The target is the ArnR1-like winged helix-turn-helix domain-containing protein from Candidatus Bathyarchaeota archaeon.

Target sequence: MAVNKSSGNSHRGRLDIISDILEASRRKVRKTQLMYRCNLSFKQVEHYLGFLLERKLLCHVDGDPCTFKITSKGERFLQAYKSLLRLMG

Starting nanobody, numbered sequentially along the chain: QVQLVESGGGSVQPGESLRLSCQASGRISDLSSIAWYRQAPGKQRELVARIYRTGTKLYGDSAWGRFTISRDNTRNTVYLQMTSLNVEDTAVYYCNGARKLSEDPLDYDEYWGRGTQVTVSS

The two are predicted to dock like this:
């Protein structure tokens, strides 16, 4: 909450947040690591993880529901989003 | 619009088990996710477990390995099976429901139950 306001753009777009999470999850990560690395509140990380898991952009690792990693679909999404950003300047 | 009522709380000794139930007044299948949170005295409310319409589950760190969330759409009920309870599990447990309003993960209506007390003491 306060961290977002003090760190500048507290209004990151939805796709920017998704991209940040997917980038941070190229190696397996835990929920609390994602919160720290992506500057996310507890509420944000809960709902974005649910969103990404349901769309299979992210998956659980080794049957551990607290550990996540980007999927091949997530990699394709991340690459497409970055290509879009390059076009938008 | 959706009412959530928790039950199954009570007093138990360390090592024992409890099953909490959350029953909805509306169709539980219309909610995008349902969760259990808990709040111990002097602490902030924390996620225990969340189950999504697809069956995907998300657990809080303190619940991993000991608690299981499950959903029964025909009974309009979500359960939290708690095992190997210890004193640190003493808290008020709240049922939470979310109804997705758009493709934005943070765009949802939220509903809370009144809570059920779980006390673990010798």
């Amino acid at each position: 909450m306060a961290v977002n306001k003090s760190s500048g753009n507290s209004h990151r777009g939805r796709l920017d947040i998704i991209s940040d999470i997917l980038e941070a999850s190229r190696r397996k990560v835990r929920k609390t690591q994602l919160m720290y690395r992506c500057n996310l509140s507890f509420k944000q990380v809960e709902h974005y993880l649910g969103f990404l898991l349901e769309r299979k952009l992210l998956c659980h690792v080794d049957g551990d529901p607290c550990t996540f990693k980007i999927t091949s679909k997530g990699e394709r999404f991340l690459q497409a989003y970055k290509s879009l950003l390059r076009l938008m300047g | 619009q959706v009412q959530l009522v928790e039950s199954g709380g009570g007093s138990v000794q360390p090592g024992e088990s409890l099953r909490l139930s959350c029953q909805a007044s509306g169709r539980i299948s219309d909610l995008s996710s349902i969760a259990w949170y808990r709040q111990a005295p002097g602490k902030q409310r924390e996620l225990v477990a969340r189950i999504y319409r697809t069956g995907t589950k998300l657990y809080g760190d303190s619940a991993w390995g000991r608690f299981t969330i499950s959903r029964d759409n025909t009974r309009n009920t979500v359960y939290l099976q708690m095992t190997s309870l210890n004193v640190e599990d003493t808290a008020v447990y709240y049922c939470n429901g979310a109804r997705k309003l758009s493709e934005d993960p943070l765009d949802y209506d939220e509903y809370w139950g009144r809570g059920t007390q779980v006390t673990v003491s010798s």

All the structures and binding effects described here are computed by a structure prediction model; they are reasonable guesses, not measurements.

What happens if the third binding loop, CDR3, takes glutamate 103 to phenylalanine, proline 105 to arginine and leucine 106 to methionine? In the starting nanobody, Glu103 forms a salt bridge with the target's Arg55, Pro105 sits against the target's Arg14, His47, Tyr48 and Phe51, and Leu106 covers its Gln44 and Tyr48. This variant is predicted to bind worse, so its mutations are dropped and the starting design remains the best design so far. The model finds no reliable placement for the new side chains. One likely factor is charge: Phe103 cannot pair with Arg55, and Arg105 brings a positive charge towards Arg14.

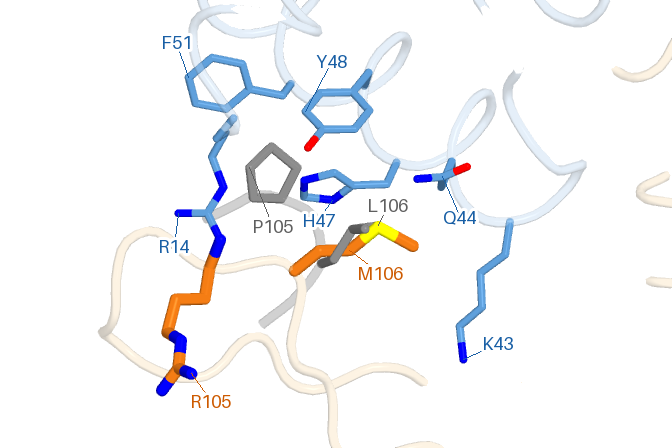
Leucine 106 to methionine and proline 105 to arginine, near the target's Arg14, His47, Tyr48 and Phe51, with the old side chains in gray, the new ones in orange and the target's residues in blue. In every panel, a dashed line is a polar contact in that particular model; the text goes by what most predictions agree on, which may be fewer bonds.

Can the second binding loop, CDR2, do with less polarity? This variant changes tyrosine 52 to phenylalanine, arginine 53 to asparagine and threonine 56 to valine. Tyr52's side chain hydrogen-bonds to the backbone of the target's Glu46 and rests on Gly50 and Glu54; Arg53 only grazes Glu54, and Thr56 touches Leu53. Predicted binding is improved, and all three mutations are carried forward. Phe52 keeps Gly50 but gives up the hydrogen bond, Asn53 has no steady partner, and Val56 now covers both Leu53 and Glu54. The greasier valine may suit Leu53, though the three effects cannot be separated.

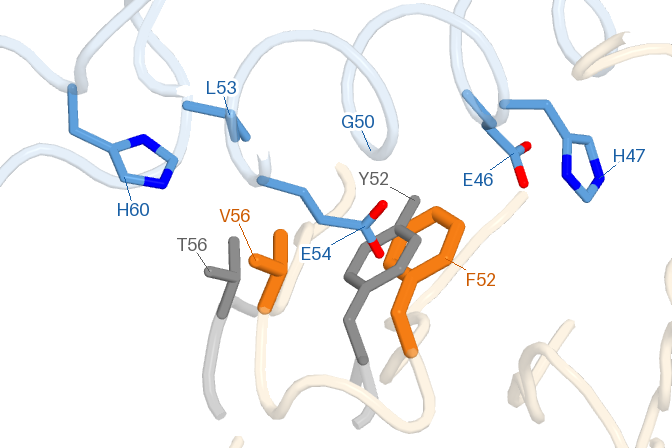
Tyrosine 52 to phenylalanine and threonine 56 to valine, near the target's Glu46, Gly50, Leu53 and Glu54.

Would asparagine serve at two more positions, with threonine 54 to asparagine in CDR2 and glutamate 103 to asparagine in CDR3? Thr54 hydrogen-bonds to the target's Glu54 and lies against it, while Glu103 now uses its backbone to hydrogen-bond to the target's Arg14. The variant is expected to hurt binding, and neither mutation is kept. Asn54 still leans on Glu54 but without the hydrogen bond, and Asn103 merely grazes Phe51. Losing a negative charge in a region with Arg14 and Arg55 may contribute.

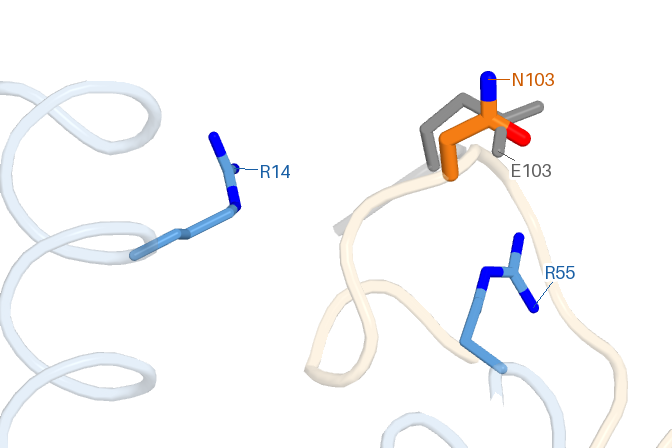
Glutamate 103 to asparagine, near the target's Arg14 and Arg55.

Is there room for larger, charged side chains near the target's His47? Here serine 33 in CDR1 goes to arginine and alanine 98 in CDR3 to aspartate. Both original residues make only marginal contact with His47. The pair is predicted to diminish binding, so the best design so far stands. The modelled pose becomes uncertain, and such slight starting contacts explain little; the added bulk and charge may simply fit poorly.

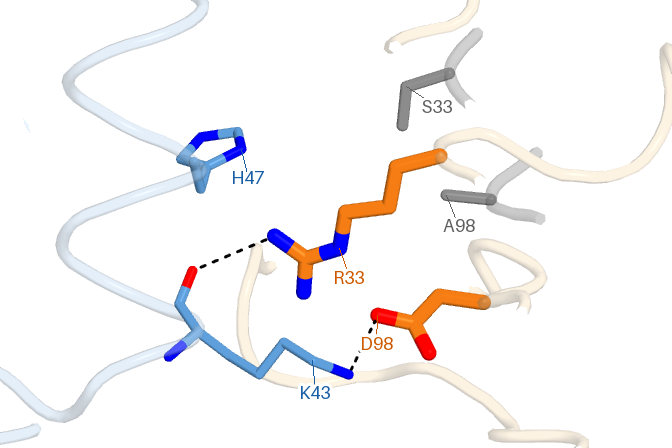
Serine 33 to arginine and alanine 98 to aspartate, near the target's Lys43 and His47.

What if CDR2 keeps its positive charge but changes its shape, with arginine 50 to lysine, while CDR3 shrinks, with leucine 106 to alanine? Arg50 forms a salt bridge with the target's Glu46 but also sits near the like-charged Lys43; Leu106 covers Gln44 and Tyr48. This variant is predicted to bind much better, and both mutations are carried forward. Lys50 keeps the salt bridge and adds a hydrogen bond to His47, while Ala106 touches Gln44 and Tyr48 only lightly. Elsewhere, the binder's Phe52 reaches His47 and its Asp104 hydrogen-bonds to Tyr48. Perhaps the smaller alanine allows a closer fit, but the two mutations are not tested apart.

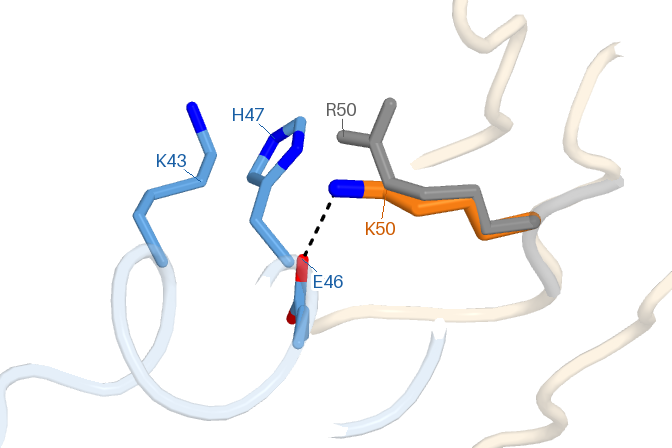
Arginine 50 to lysine, near the target's Lys43, Glu46 and His47.

How much change can the edges of the interface take? This variant combines valine 56 to leucine and lysine 57 to glutamate in CDR2 with glutamate 110 to leucine in CDR3. Val56 covers the target's Leu53 and Glu54, Lys57 skims His60, and Glu110 forms a salt bridge with Lys43. Predicted binding is strongly reduced, and the model no longer settles on a pose. Leu110 cannot form a salt bridge, which may be part of the cost.

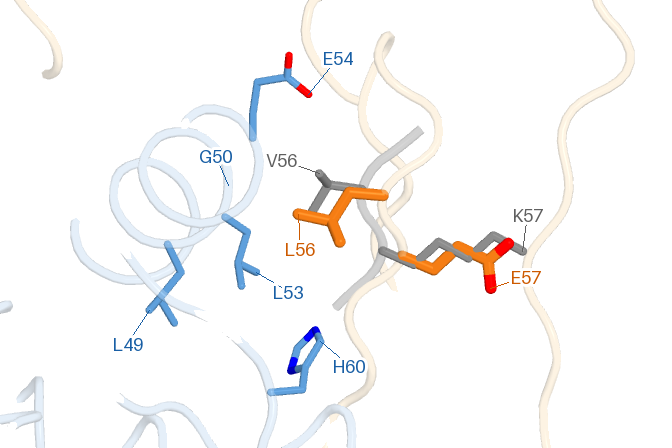
Valine 56 to leucine and lysine 57 to glutamate, laid onto the earlier design's pose near the target's Leu53, Glu54 and His60.

Could small, polar serines replace both phenylalanine 52 and threonine 54 in CDR2? Phe52 lies against the target's His47 and Gly50, and Thr54 against Glu54. The double mutation is expected to hurt badly, leaving no dependable set of contacts. Serine has no aromatic ring to cover His47 and Gly50, a plausible reason for much of the loss.

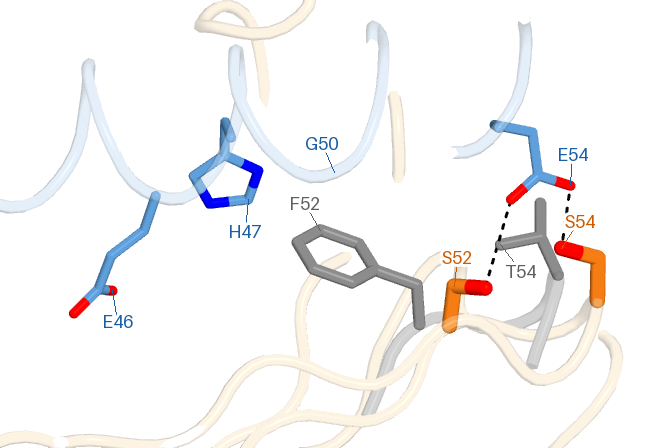
Phenylalanine 52 to serine and threonine 54 to serine, near the target's Glu46, His47, Gly50 and Glu54.

What does a negative charge do at position 52? The variant takes phenylalanine 52 to glutamate and, in CDR3, proline 105 to isoleucine. Phe52 covers the target's His47 and Gly50; Pro105 touches Arg14, His47, Tyr48 and Phe51. It is predicted to bind much worse, with neither new residue confidently placed. Glu52 would put a negative charge close to the target's own Glu46 and Glu54, which probably repel it.

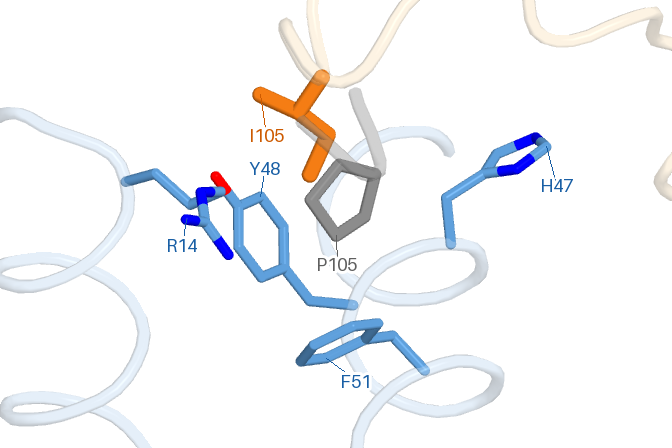
Proline 105 to isoleucine, laid onto the earlier design's pose near the target's Arg14, His47, Tyr48 and Phe51.

Does CDR3 need its tyrosine and its longer acid? Here tyrosine 108 becomes isoleucine and glutamate 110 becomes aspartate. Tyr108 rests on the target's His47, and Glu110 holds Lys43 in a salt bridge. The pair is predicted to boost binding, and both mutations join the best design so far. Ile108 now touches Lys43 as well as His47, while Asp110 loses its steady contact. The wider nonpolar contact from isoleucine may outweigh the lost salt bridge.

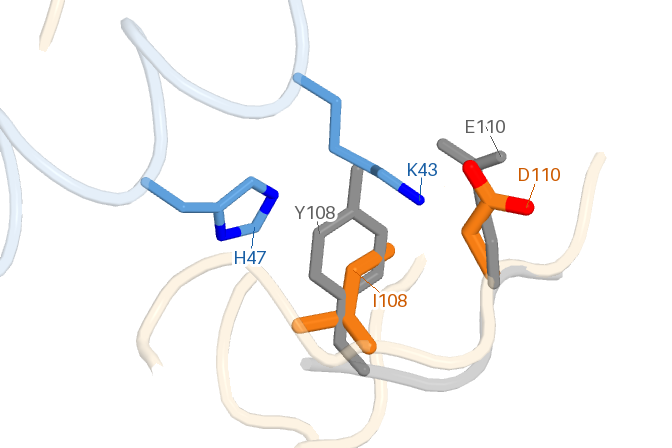
Tyrosine 108 to isoleucine and glutamate 110 to aspartate, near the target's Lys43 and His47.

Would CDR2 benefit from regaining a hydroxyl, with phenylalanine 52 to tyrosine, and gaining a charge, with valine 56 to lysine? Phe52 covers the target's His47 and Gly50, and Val56 covers Leu53 and Glu54. Predicted binding is greatly reduced, and the pose is lost. A lysine might have paired with Glu54, but its charge is a poor match for greasy Leu53, which may matter more.

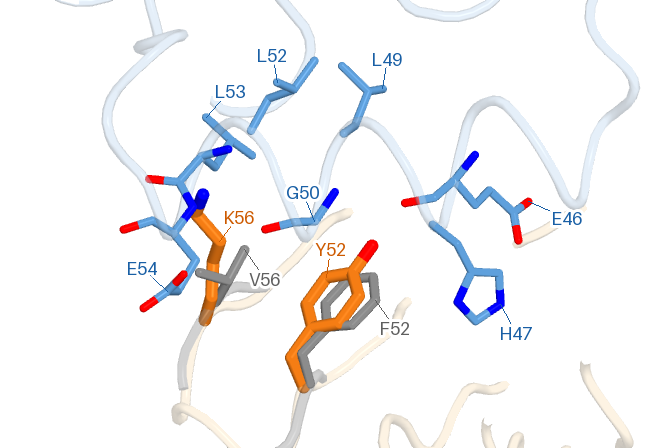
Phenylalanine 52 to tyrosine and valine 56 to lysine, laid onto the earlier design's pose near the target's His47, Gly50, Leu53 and Glu54.

Can two well-engaged side chains grow? Leucine 58 in CDR2, which touches the target's Glu46, Leu49 and Phe68, becomes phenylalanine; aspartate 104 in CDR3, which lies against Arg14 and hydrogen-bonds to Tyr48, becomes glutamate. This variant is expected to hurt binding severely, with no trustworthy pose. Since both changes keep the general chemistry, size is the likelier problem.

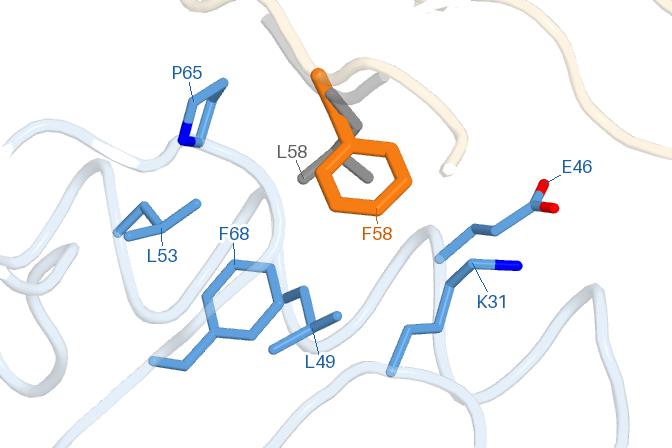
Leucine 58 to phenylalanine, laid onto the earlier design's pose near the target's Glu46, Leu49, Pro65 and Phe68.

Is greasiness enough where CDR2 uses aromatic rings? The test is phenylalanine 52 to isoleucine with tyrosine 59 to leucine. Phe52 meets the target's His47 and Gly50, while Tyr59 meets Pro65. The variant is predicted to bind far worse, and its contacts cannot be assigned. Both replacements are nonpolar but lack a ring, so lost aromatic contact is a reasonable suspect.

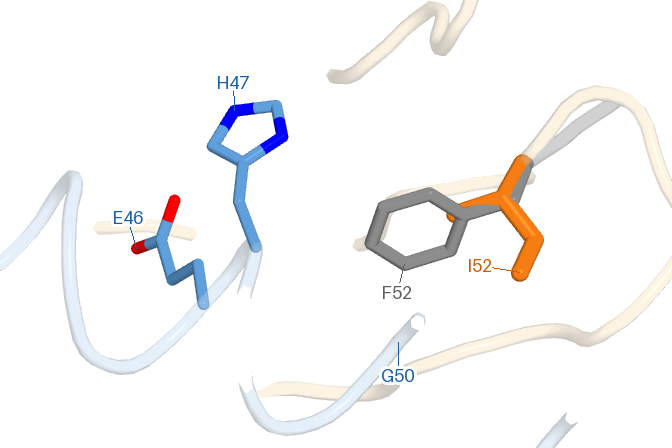
Phenylalanine 52 to isoleucine, laid onto the earlier design's pose near the target's Glu46, His47 and Gly50.

Does arginine now work at position 50? Lysine 50 to arginine is paired with alanine 98 to leucine in CDR3. Lys50 forms a salt bridge with the target's Glu46 and a hydrogen bond to His47; Ala98 just reaches His47. Together they are predicted to diminish binding sharply, and the interface is not reliably modelled. Charge is preserved at position 50, so the extra bulk at either site may be to blame.

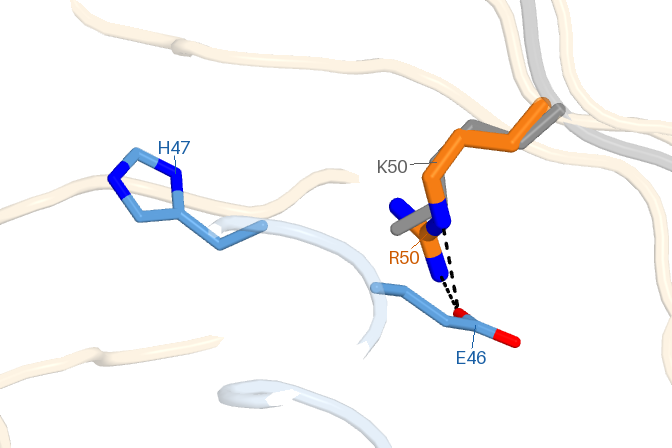
Lysine 50 to arginine, near the target's Glu46 and His47.

What if one nonpolar contact turns polar and a small one becomes very large? Leucine 58 in CDR2, set against the target's Glu46, Leu49 and Phe68, goes to glutamine; alanine 106 in CDR3, beside Gln44 and Tyr48, goes to tryptophan. Predicted binding is much reduced, again without a stable answer for the pose. Polar glutamine is a weaker match for Leu49 and Phe68, a likely contributor alongside tryptophan's size.

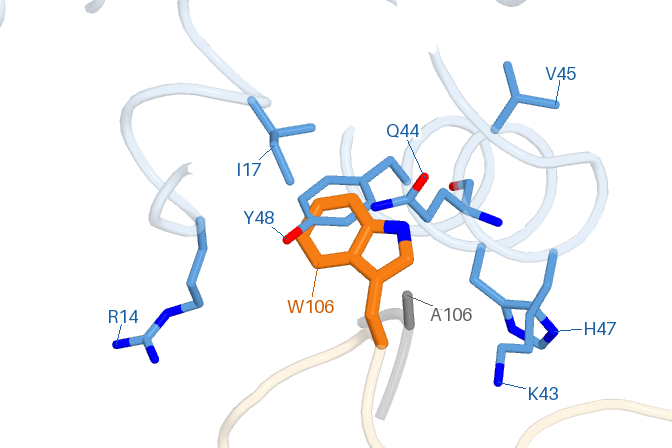
Alanine 106 to tryptophan, laid onto the earlier design's pose near the target's Gln44, His47 and Tyr48.

How does arginine at position 50 fare with a different partner? This time lysine 50 to arginine comes with threonine 54 to tyrosine, also in CDR2. Lys50 has its salt bridge to the target's Glu46 and hydrogen bond to His47; Thr54 lies against Glu54. The variant is predicted to bind worse, so lysine and threonine stay. Arg50 retains the salt bridge and touches His47, but without the hydrogen bond, and Tyr54 still covers Glu54. The binder's Tyr37 also loses its packing against Glu46. The missing hydrogen bond may explain part of the drop.

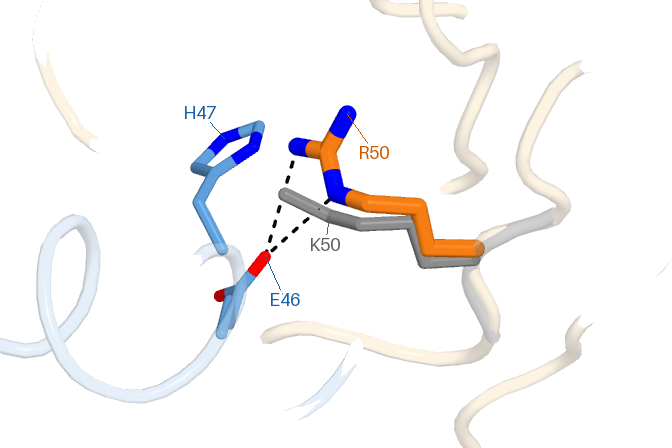
Lysine 50 to arginine, near the target's Glu46 and His47, in the variant that also carries tyrosine 54.

Can three contacts be reworked at once, with threonine 54 to alanine, valine 56 to arginine and aspartate 104 to glutamate? Thr54 touches the target's Glu54, Val56 touches Leu53 and Glu54, and Asp104 engages Arg14 and Tyr48. The combination is expected to hurt a great deal, and no clear pose emerges. Charged Arg56 beside Leu53 is one probable weakness, but the three mutations cannot be ranked.

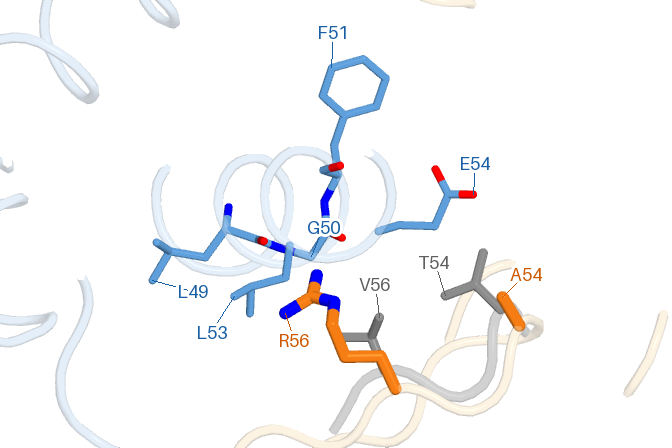
Valine 56 to arginine and threonine 54 to alanine, laid onto the earlier design's pose near the target's Gly50, Leu53 and Glu54.

What if leucine 58 becomes glutamate while isoleucine 108 becomes phenylalanine? Leu58 covers the target's Glu46, Leu49 and Phe68; Ile108 covers Lys43 and His47. Predicted binding is heavily reduced, with the new contacts unresolved. Glu58 would set a negative charge near Glu46, and repulsion is a likely cost.

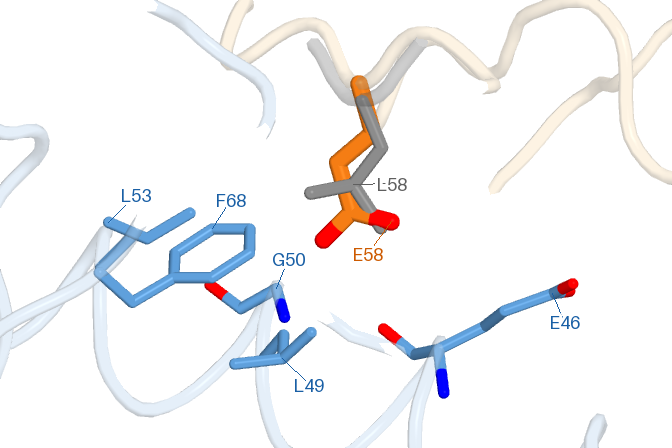
Leucine 58 to glutamate, laid onto the earlier design's pose near the target's Glu46, Leu49 and Phe68.

Can lysine 50 to asparagine, alanine 98 to asparagine and proline 105 to tyrosine work together? Lys50 binds the target's Glu46 and His47, Ala98 grazes His47, and Pro105 sits against His47, Tyr48 and Phe51. This variant is predicted to bind much worse, and its pose is unclear. Uncharged Asn50 cannot form the salt bridge to Glu46, which may account for some of the loss.

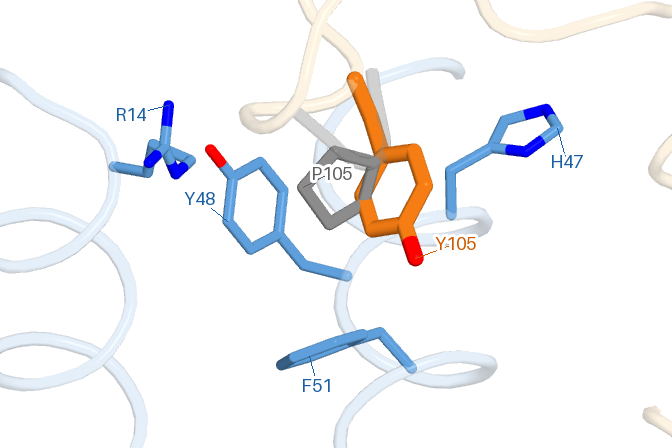
Proline 105 to tyrosine, laid onto the earlier design's pose near the target's Arg14, His47, Tyr48 and Phe51.

Could histidine stand in for lysine 50 while alanine 106 becomes aspartate? Lys50 provides the salt bridge to the target's Glu46 and the hydrogen bond to His47, and Ala106 nestles by Gln44 and Tyr48. The pair is predicted to diminish binding strongly, with no confident contacts to inspect. Histidine is often uncharged, so it is probably a less dependable partner for Glu46.

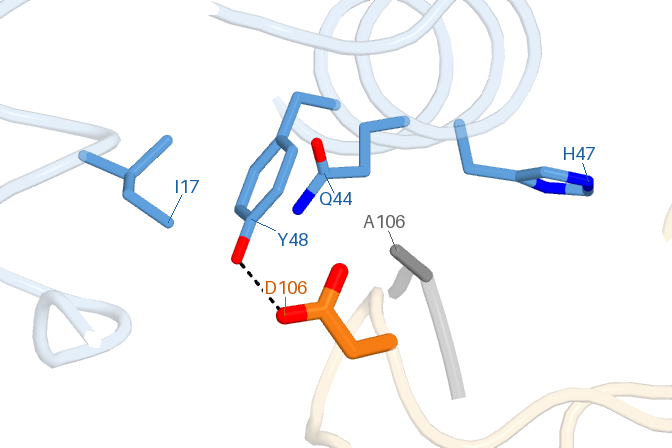
Alanine 106 to aspartate, near the target's Gln44, His47 and Tyr48.

The overall best is therefore the design with phenylalanine 52, asparagine 53, valine 56, lysine 50, alanine 106, isoleucine 108 and aspartate 110, predicted to bind far better than the starting nanobody.

Final design: QVQLVESGGGSVQPGESLRLSCQASGRISDLSSIAWYRQAPGKQRELVAKIFNTGVKLYGDSAWGRFTISRDNTRNTVYLQMTSLNVEDTAVYYCNGARKLSEDPADIDDYWGRGTQVTVSS

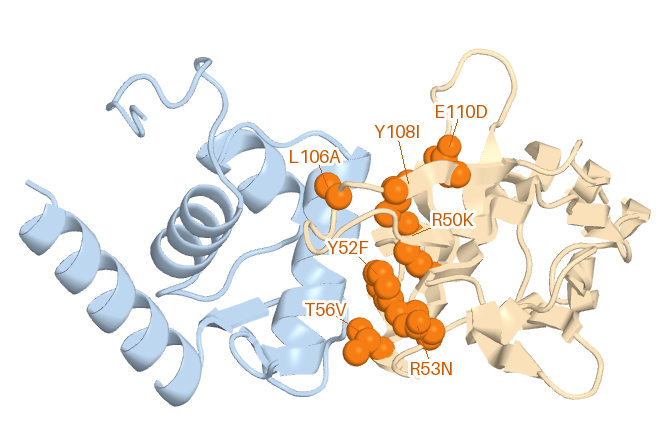
The whole final complex, with the target in pale blue, the binder in pale orange and the side chains that differ from the start as orange spheres.

What does this target want from a binder? Every mutation here came with at least one other, so these lessons are what the predictions favor, not isolated effects. The centre of the site is the target's Glu46 and His47, and lysine at position 50 serves both. Arginine keeps the charge but does worse in both pairings, while asparagine and histidine appear only in much weaker variants.

Around it, CDR2 favors phenylalanine at 52 against His47 and Gly50, threonine at 54 beside Glu54, compact, uncharged valine at 56 over Leu53, and leucine at 58 facing Leu49 and Phe68. In CDR3, the predictions favor aspartate at 104 for Arg14 and Tyr48, proline at 105 against His47, Tyr48 and Phe51, small alanine at 106, and isoleucine at 108 along Lys43 and His47.

The things to avoid are negative charge at 52 or 58, near the target's own glutamates; positive charge at 56; and added bulk at 58 or 106. The salt bridge from position 110 to Lys43 looks dispensable when aspartate arrives with isoleucine 108, but leucine at 110 appears only in a much weaker variant.